The target is a PatA-like N-terminal domain-containing protein from Actinomycetota.

Target sequence, possibly a single domain: MAVNGRLDCFALGDVLQVLSLRRASGIVRISGDCAQGEIHLEAGAPVRAGTEGGQAGEDAFFLLLRNSSGEFTFHSQDDLSTTTEATEEAGTPMPRGTEITRRLDALLLQAAHMQTSAST

Starting nanobody binder, numbered sequentially along the chain: QVQLQESGGGLVQAGGSLRLSCVASGRLFFGQPMVWFRQAPGKERKFVAAIEYNVTKYAESVKGRFTISRDNAKNTVHLQMNSLKPEDTAVYYCHSFSYYTEGTYWGKGTQVTVSS

A model of the two together, with the target as the first chain:
Amino acid sequence: MAVNGRLDCFALGDVLQVLSLRRASGIVRISGDCAQGEIHLEAGAPVRAGTEGGQAGEDAFFLLLRNSSGEFTFHSQDDLSTTTEATEEAGTPMPRGTEITRRLDALLLQAAHMQTSAST
Amino acid sequence: QVQLQESGGGLVQAGGSLRLSCVASGRLFFGQPMVWFRQAPGKERKFVAAIEYNVTKYAESVKGRFTISRDNAKNTVHLQMNSLKPEDTAVYYCHSFSYYTEGTYWGKGTQVTVSS
């Protein structure tokens, strides 16, 4: 299932909350006025993020939330195939800096405080 | 389908440098995990370096000497290898995978030989 829309119409935080309520898994791809990147969801929880500028993890997540215009596309796990055996080349030590471990509600609360603090 | 092709291998004296490249053909997306492995004769394949987005990780034996980087516009990953040692002699393989799709992708490898 693919869902797309405009960030001009739907704040990314609201999109993520809807996907979280649906316990959706897949990739949200964002092409916005501030940054381009991806947020990976597993059962509604953000688990990794990165930007084309090279930011990763929570830094990328917050940068992507700063977009006020542009596009998003969600690609569900079903559309991406559910096979995870690709990482079975066992012991591949991937970078840890892309991971997100905090809950979505905590991340969105922090984002709201950052926006409030930056105003004027 | 994605195909990976390595280049840049060769013979170099100890202390020298080489730059390996891995070009992906077919559909590729930014941030895709890209990994270098190497295999010395009679040894098992060993991890060298990985990049996901711009976050990197290195095997302890190459840290400070090797640098992995990517150029998403050209679908290319580089491995800059400096201060090469005879123990770095191996076939170097480029590898990629997706967390969500079946299939792992391997290049055919490029030989690096470091003479003393």

All structures and outcomes here come from a structural model, so they are predictions that no measurement has verified.

The first variant is E52D, in the binder's CDR2, where Glu52 rests against the target's Pro95 and Thr98 and hydrogen-bonds to the latter. Against the starting design, the predicted binding outcome is a gain. Asp52 keeps those contacts and adds a salt bridge to the target's Arg48, which also gains a hydrogen bond to the binder's Gly31 backbone. The shorter side chain probably positions its charge better. This variant becomes the parent sequence.

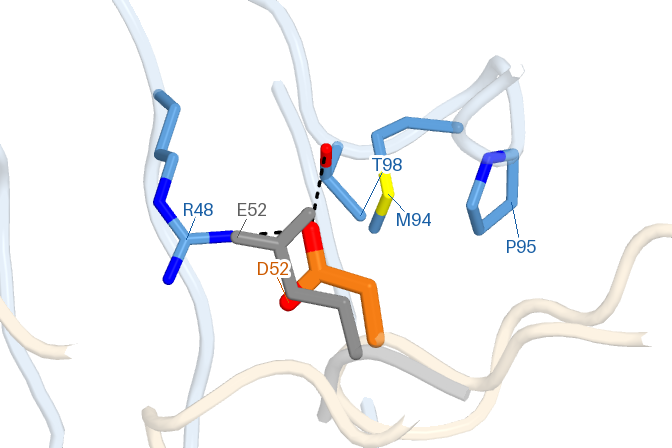
E52D beside the target's Arg48, Pro95 and Thr98, with the old side chain gray, the new one orange and target residues blue. Throughout, dashed lines are the polar contacts of just the one model drawn; the discussion ignores those that don't recur across predictions.

Next come F29V, D52N and Y53R. The binder's Phe29 touches the target's Arg29, Asp52 pairs with Arg48, and Tyr53 lies along the target's Arg48–Gly50 strand, hydrogen-bonding to Glu38 and His40. With these substitutions, recognition of the target is predicted to deteriorate sharply. The model finds no reliable placement. Removing a negative charge and adding a positive one beside the target's Arg48 is a plausible cause.

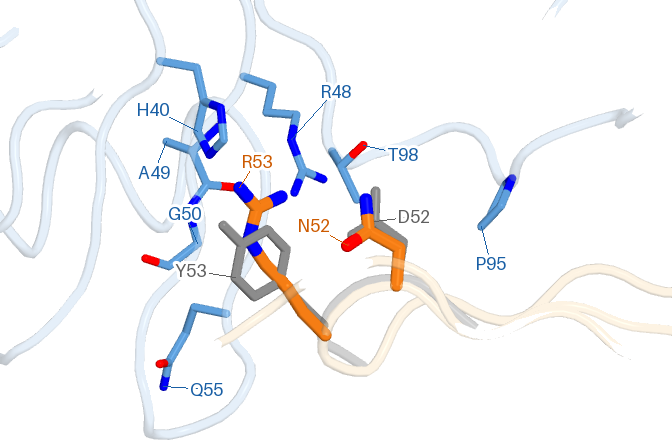
Y53R and D52N overlaid on the parent pose, near the target's His40, Arg48 and Thr98.

Y100R and E102K alter CDR3. Tyr100 contacts the target's Ile27 and Leu80 and shares a backbone hydrogen bond with Ser81, while Glu102 grazes Ser81 and Thr82. The predicted effect on binding is strongly favorable. The contacts do not explain it: Arg100 still touches the target's Leu80 but approaches the like-charged Arg29, and Lys102 has no steady partner. Added positive charge may suit this acidic target overall. Both substitutions enter the parent sequence.

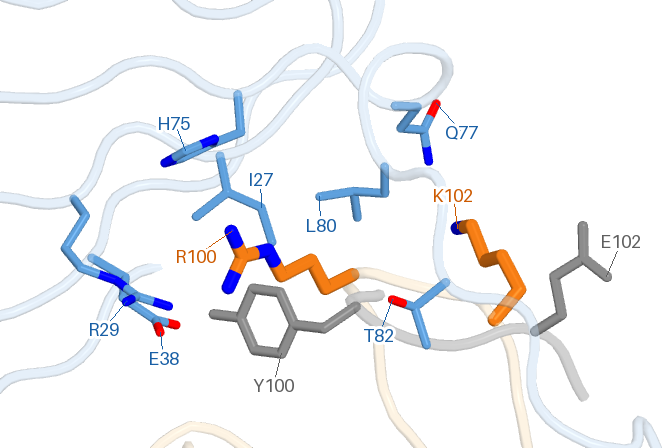
Y100R and E102K near the target's Ile27, Arg29, Leu80 and Thr82.

The next variant combines P33L, R100K and Y105F. Pro33 in CDR1 touches the target's Met94, Arg100 touches its Leu80, and Tyr105 makes no lasting contact. The combination greatly weakens predicted binding. Leu33 reaches the target's Met94 and Pro95, Lys100 trades Leu80 for a backbone hydrogen bond to Gln77, and Phe105 remains unengaged. Nothing here clearly accounts for so large a loss.

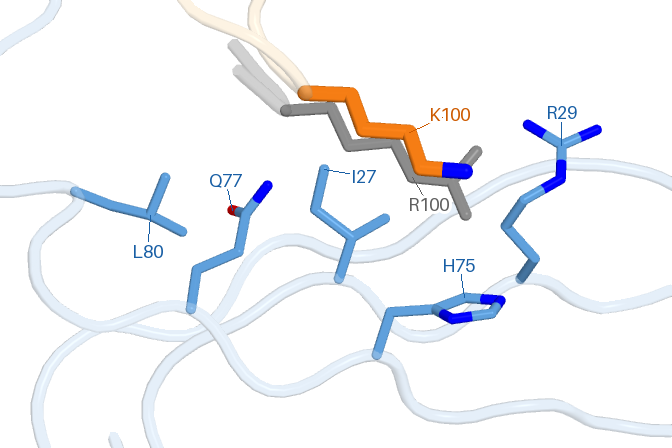
R100K near the target's Arg29, Gln77 and Leu80.

L28V, D52N and F97L follow. Of the three binder residues, only Asp52 engages the target steadily, through Arg48, Pro95 and Thr98. With these changes, modelled affinity decreases steeply, and no dependable pose emerges. Asparagine matches aspartate in size but cannot form the salt bridge, which makes it a suspect, although the other substitutions may contribute.

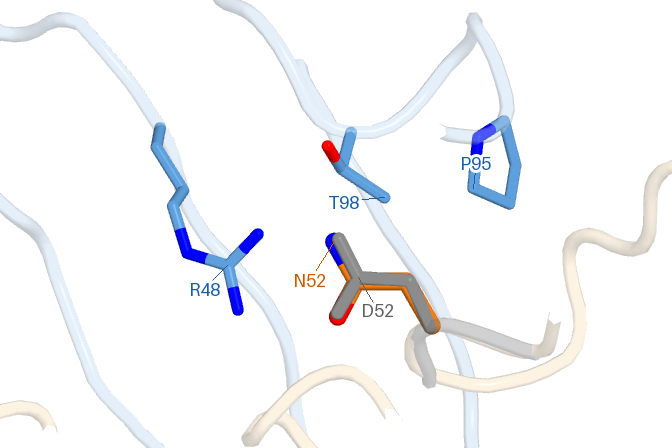
D52N overlaid on the parent pose, beside the target's Arg48, Pro95 and Thr98.

G31N, Y53F and Y99V surround the target's Arg48. The binder's Gly31 bonds to it through the backbone, while Tyr53 and Tyr99 lie against it and also reach the target's Glu38 and His40, respectively. Relative to the parent sequence, the computed outcome is a heavy loss. Asn31 keeps the backbone bond, but Phe53 cannot hydrogen-bond to the target's Glu38 and Val99 loses steady contact. The pose shifts, pulling the binder's Phe30 off the target's Gly37, Thr51 and Glu52. The tyrosines may help fix the binder's orientation.

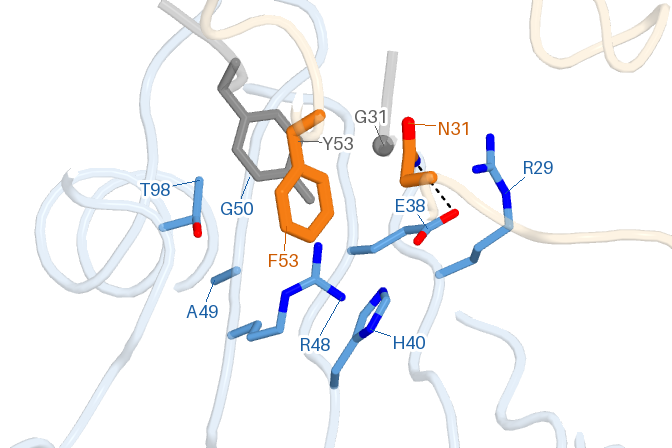
Y53F and G31N near the target's Glu38, His40 and Arg48.

In the variant with L28I, V55A and Y99L, the binder's Leu28 has no regular partner, Val55 meets the target's Pro95 and Thr98, and Tyr99 meets His40 and Arg48. Once these substitutions are made, recognition is expected to deteriorate markedly. Ile28 stays unengaged, Ala55 retains only the target's Pro95, and Leu99 only its Arg48. The smaller side chains probably cover too little surface.

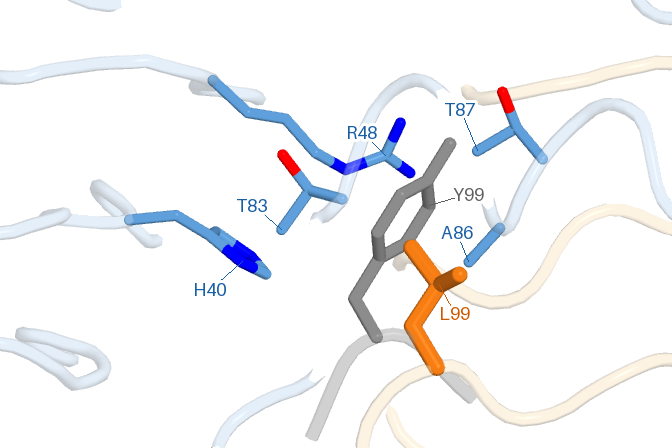
Y99L near the target's His40, Arg48 and Ala86.

L28T, N54G and T104H change one residue in each binder loop. Leu28 lacks steady contact, Asn54 hydrogen-bonds to the backbone of the target's Gly54, and Thr104 brushes its Ala86. Their modelled effect on binding is favorable. The binder's new Gly54 bonds backbone to backbone with the target's Gly54, His104 lies against the target's Ala86 and Glu89, and Thr28 remains free. Glycine's flexibility or histidine's reach could be responsible. All three are carried forward.

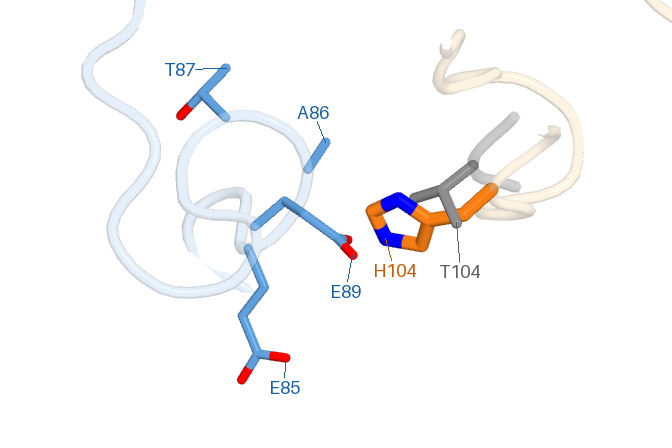
T104H beside the target's Glu85, Ala86 and Glu89.

Next are Y53F, F97L and R100K. The binder's Tyr53 hydrogen-bonds to the target's Glu38 and His40, Phe97 touches Ala86, and Arg100 makes a backbone hydrogen bond to Gln77. Together the substitutions severely weaken predicted binding. Leu97 still reaches the target's Ala86, but Phe53 loses both hydrogen bonds, Lys100 only skims the target, and the bond between the two Gly54 backbones disappears. These polar losses may outweigh the retained ring contacts.

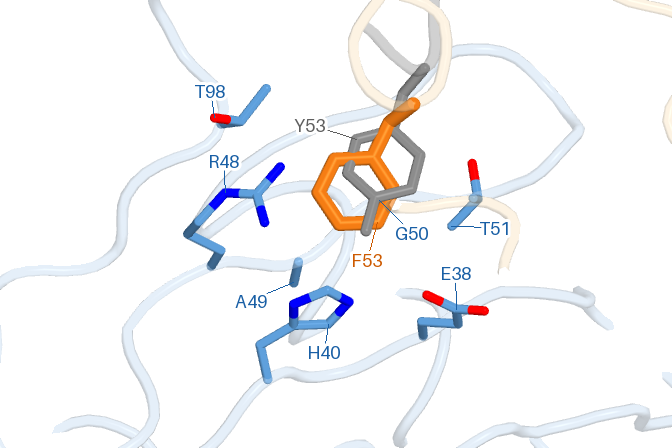
Y53F among the target's Glu38, His40, Arg48 and Thr98.

D52G and Y53R replace the neighboring binder residues that contact the target's Arg48 and Thr98. In this case, affinity is predicted to fall drastically. The model cannot settle on a complex. As before, an arginine probably sits poorly beside the target's Arg48, especially without the binder's aspartate to offset the charge.

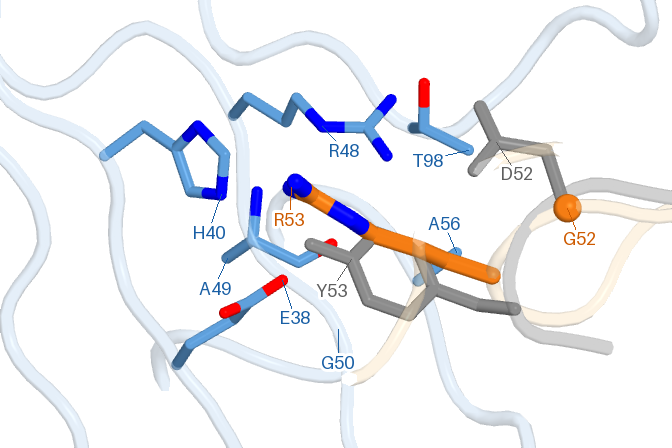
Y53R and D52G overlaid on the parent pose, near the target's Glu38, Arg48 and Thr98.

P33V, V55R and K57E face a proline-containing target loop: Pro33 touches its Met94, Val55 its Pro95, and Lys57 both Pro93 and Pro95. Compared with the parent sequence, the predicted outcome is a gain. Val33 keeps the target's Met94, Glu57 spans Pro93 to Pro95, and Arg55 reaches Ala56 and Thr98 and forms a salt bridge with Asp59. That charge pair is an attractive explanation, though it is not tested alone. All three join the parent sequence.

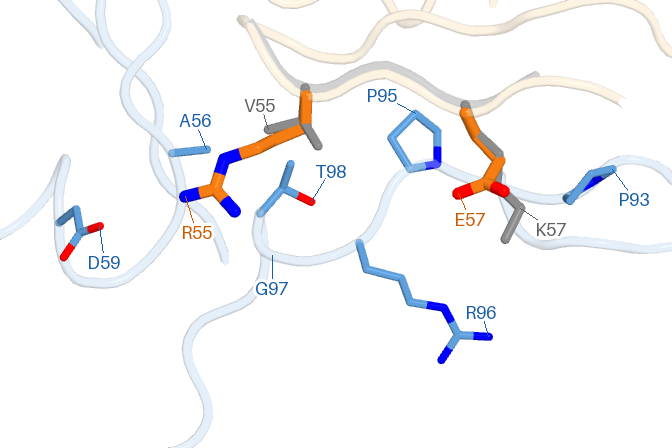
V55R and K57E near the target's Asp59, Pro93, Pro95 and Thr98.

R55A, F97E and R100F come next. The binder's Arg55 pairs with the target's Asp59, Phe97 lies against Glu85 and Ala86, and Arg100 touches Ile27 and Gln77. Should all three be made, predicted recognition deteriorates badly. Phe100 adds the target's Gly26 and Leu80, but Ala55 loses the salt bridge and Glu97 merely grazes Met94. Removing two positive charges and adding a negative one probably suits this acidic surface poorly.

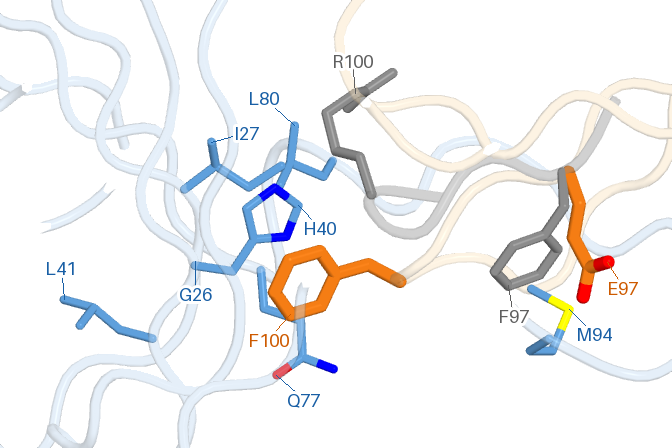
R100F and F97E near the target's Ile27, Gln77, Leu80 and Met94.

Y99R alone replaces a CDR3 ring that touches the target's His40, Arg48, Thr83 and Ala86. Its computed effect on binding is unfavorable. Arg99 forms a salt bridge with the target's Glu99 and a hydrogen bond to the Pro95 backbone, but it leaves His40, Thr83 and Ala86 and sits close to the positive Arg48. Repulsion and lost ring contacts apparently cost more than the new bonds return.

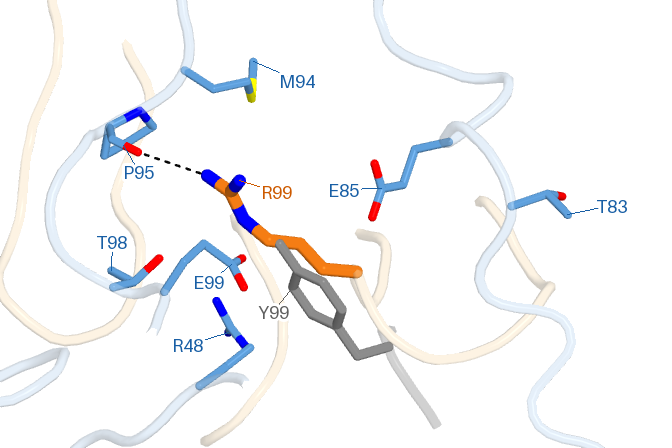
Y99R near the target's Arg48, Pro95 and Glu99.

Another variant carries G54P, F97L and Y99W. The binder's Gly54 bonds to the target's backbone, while Phe97 and Tyr99 both contact the target's Ala86 and nearby residues. These substitutions greatly weaken modelled binding. Pro54 loses the backbone bond, Leu97 moves to the target's Glu88 and Met94, and Trp99 keeps only Arg48. The pose shifts, and the binder's Phe30 leaves the target's Gly37, Glu38 and Thr51. Proline's rigidity or tryptophan's bulk may force the rearrangement.

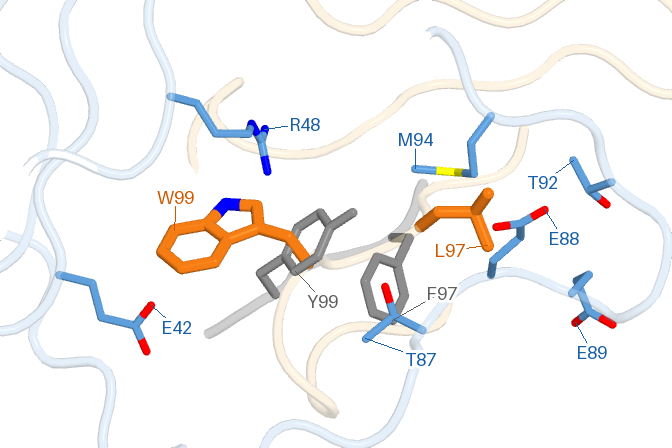
Y99W and F97L near the target's Arg48, Glu88 and Met94, with the parent binder overlaid on the new pose.

Y53V is a single substitution of the binder tyrosine that hydrogen-bonds to the target's Glu38 and contacts Arg48 through Gly50, Ala56 and Thr98. With it, affinity is expected to decrease sharply, and no credible pose is found. Short, branched valine offers neither a broad ring nor a hydroxyl, suggesting that this tyrosine anchors the interface.

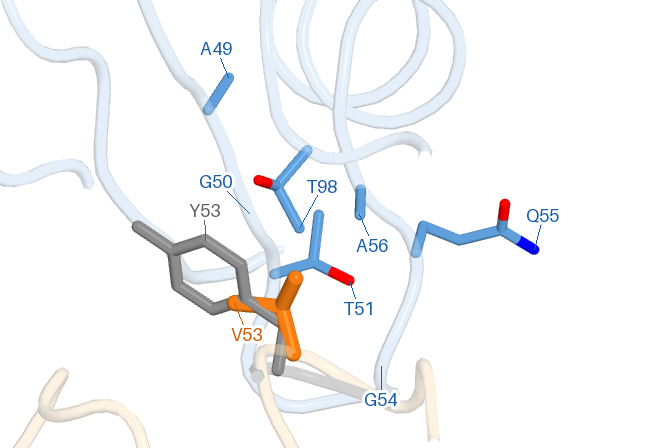
Y53V overlaid on the parent pose, near the target's Ala49, Gly50, Ala56 and Thr98.

F30L, V33A and G54L follow. Phe30 in CDR1 covers the target's Arg29, Gly37, Glu38, Thr51 and Glu52, Val33 touches its Met94, and the binder's Gly54 makes the backbone bond. Against the parent sequence, the predicted outcome is a large loss, with no trustworthy placement. The smaller residues at 30 and 33 may leave gaps, and leucine may crowd the close backbone approach at 54.

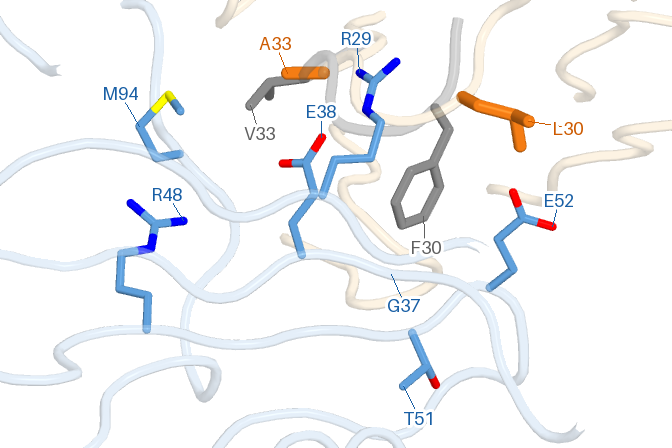
F30L and V33A near the target's Gly37, Glu38, Thr51 and Met94.

F30I, G54R and F97V replace the binder's ring over the target's Gly37, its backbone-bonding glycine, and its ring against the target's Glu85 and Ala86. With this set, recognition is predicted to deteriorate severely. Again the model cannot place the binder reliably. Branched side chains may be poor stand-ins for flat rings, but the three effects cannot be separated.

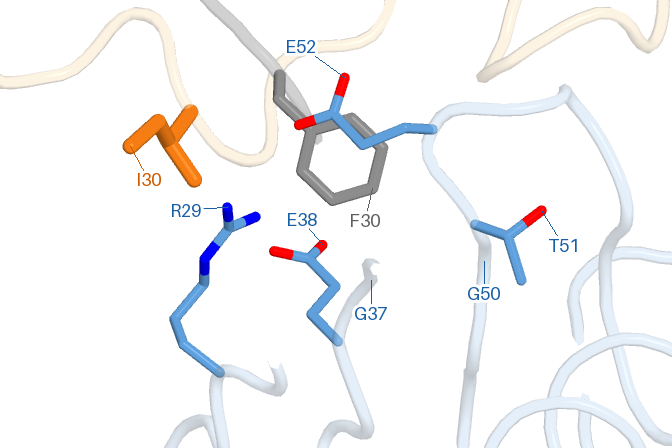
F30I overlaid on the parent pose, near the target's Arg29, Gly37, Glu38 and Thr51.

The best design carries L28T, P33V, E52D, N54G, V55R, K57E, Y100R, E102K and T104H. It is predicted to bind far better than the starting nanobody, with a confidently modelled interface.

Its sequence is: QVQLQESGGGLVQAGGSLRLSCVASGRTFFGQVMVWFRQAPGKERKFVAAIDYGRTEYAESVKGRFTISRDNAKNTVHLQMNSLKPEDTAVYYCHSFSYRTKGHYWGKGTQVTVSS

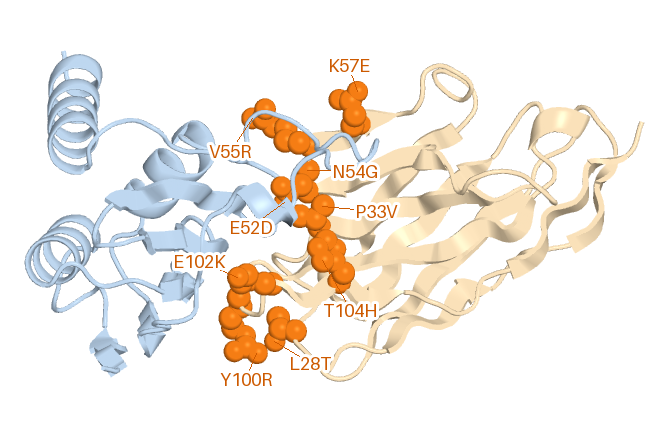
The final complex, with the target pale blue, the binder pale orange and side chains that differ from the start as orange spheres.

The predictions favor a binder built around the target's Arg48, with a short acidic side chain at position 52 to pair with it and tyrosines at 53 and 99 to lie against it. Tyr53 also supplies a hydroxyl for the target's Glu38. These three positions have the clearest support, since each is tested by a single substitution.

Evidence from combined substitutions favors phenylalanine at binder positions 30 and 97, glycine at 54 for close backbone contact, and Val33 and Glu57 along the target's Pro93–Pro95 stretch. It also favors arginine at 100 and positive charges facing acidic partners: in the best design, Arg55 pairs with the target's Asp59 and Lys102 with its Glu85.

The predictions argue against placing positive charge beside the target's Arg48, neutralizing the binder's Asp52, replacing its aromatic residues at 30, 53, 97 or 99, or adding bulk at 54. Even an extra salt bridge can accompany weaker predicted binding when it displaces a well-fitted ring.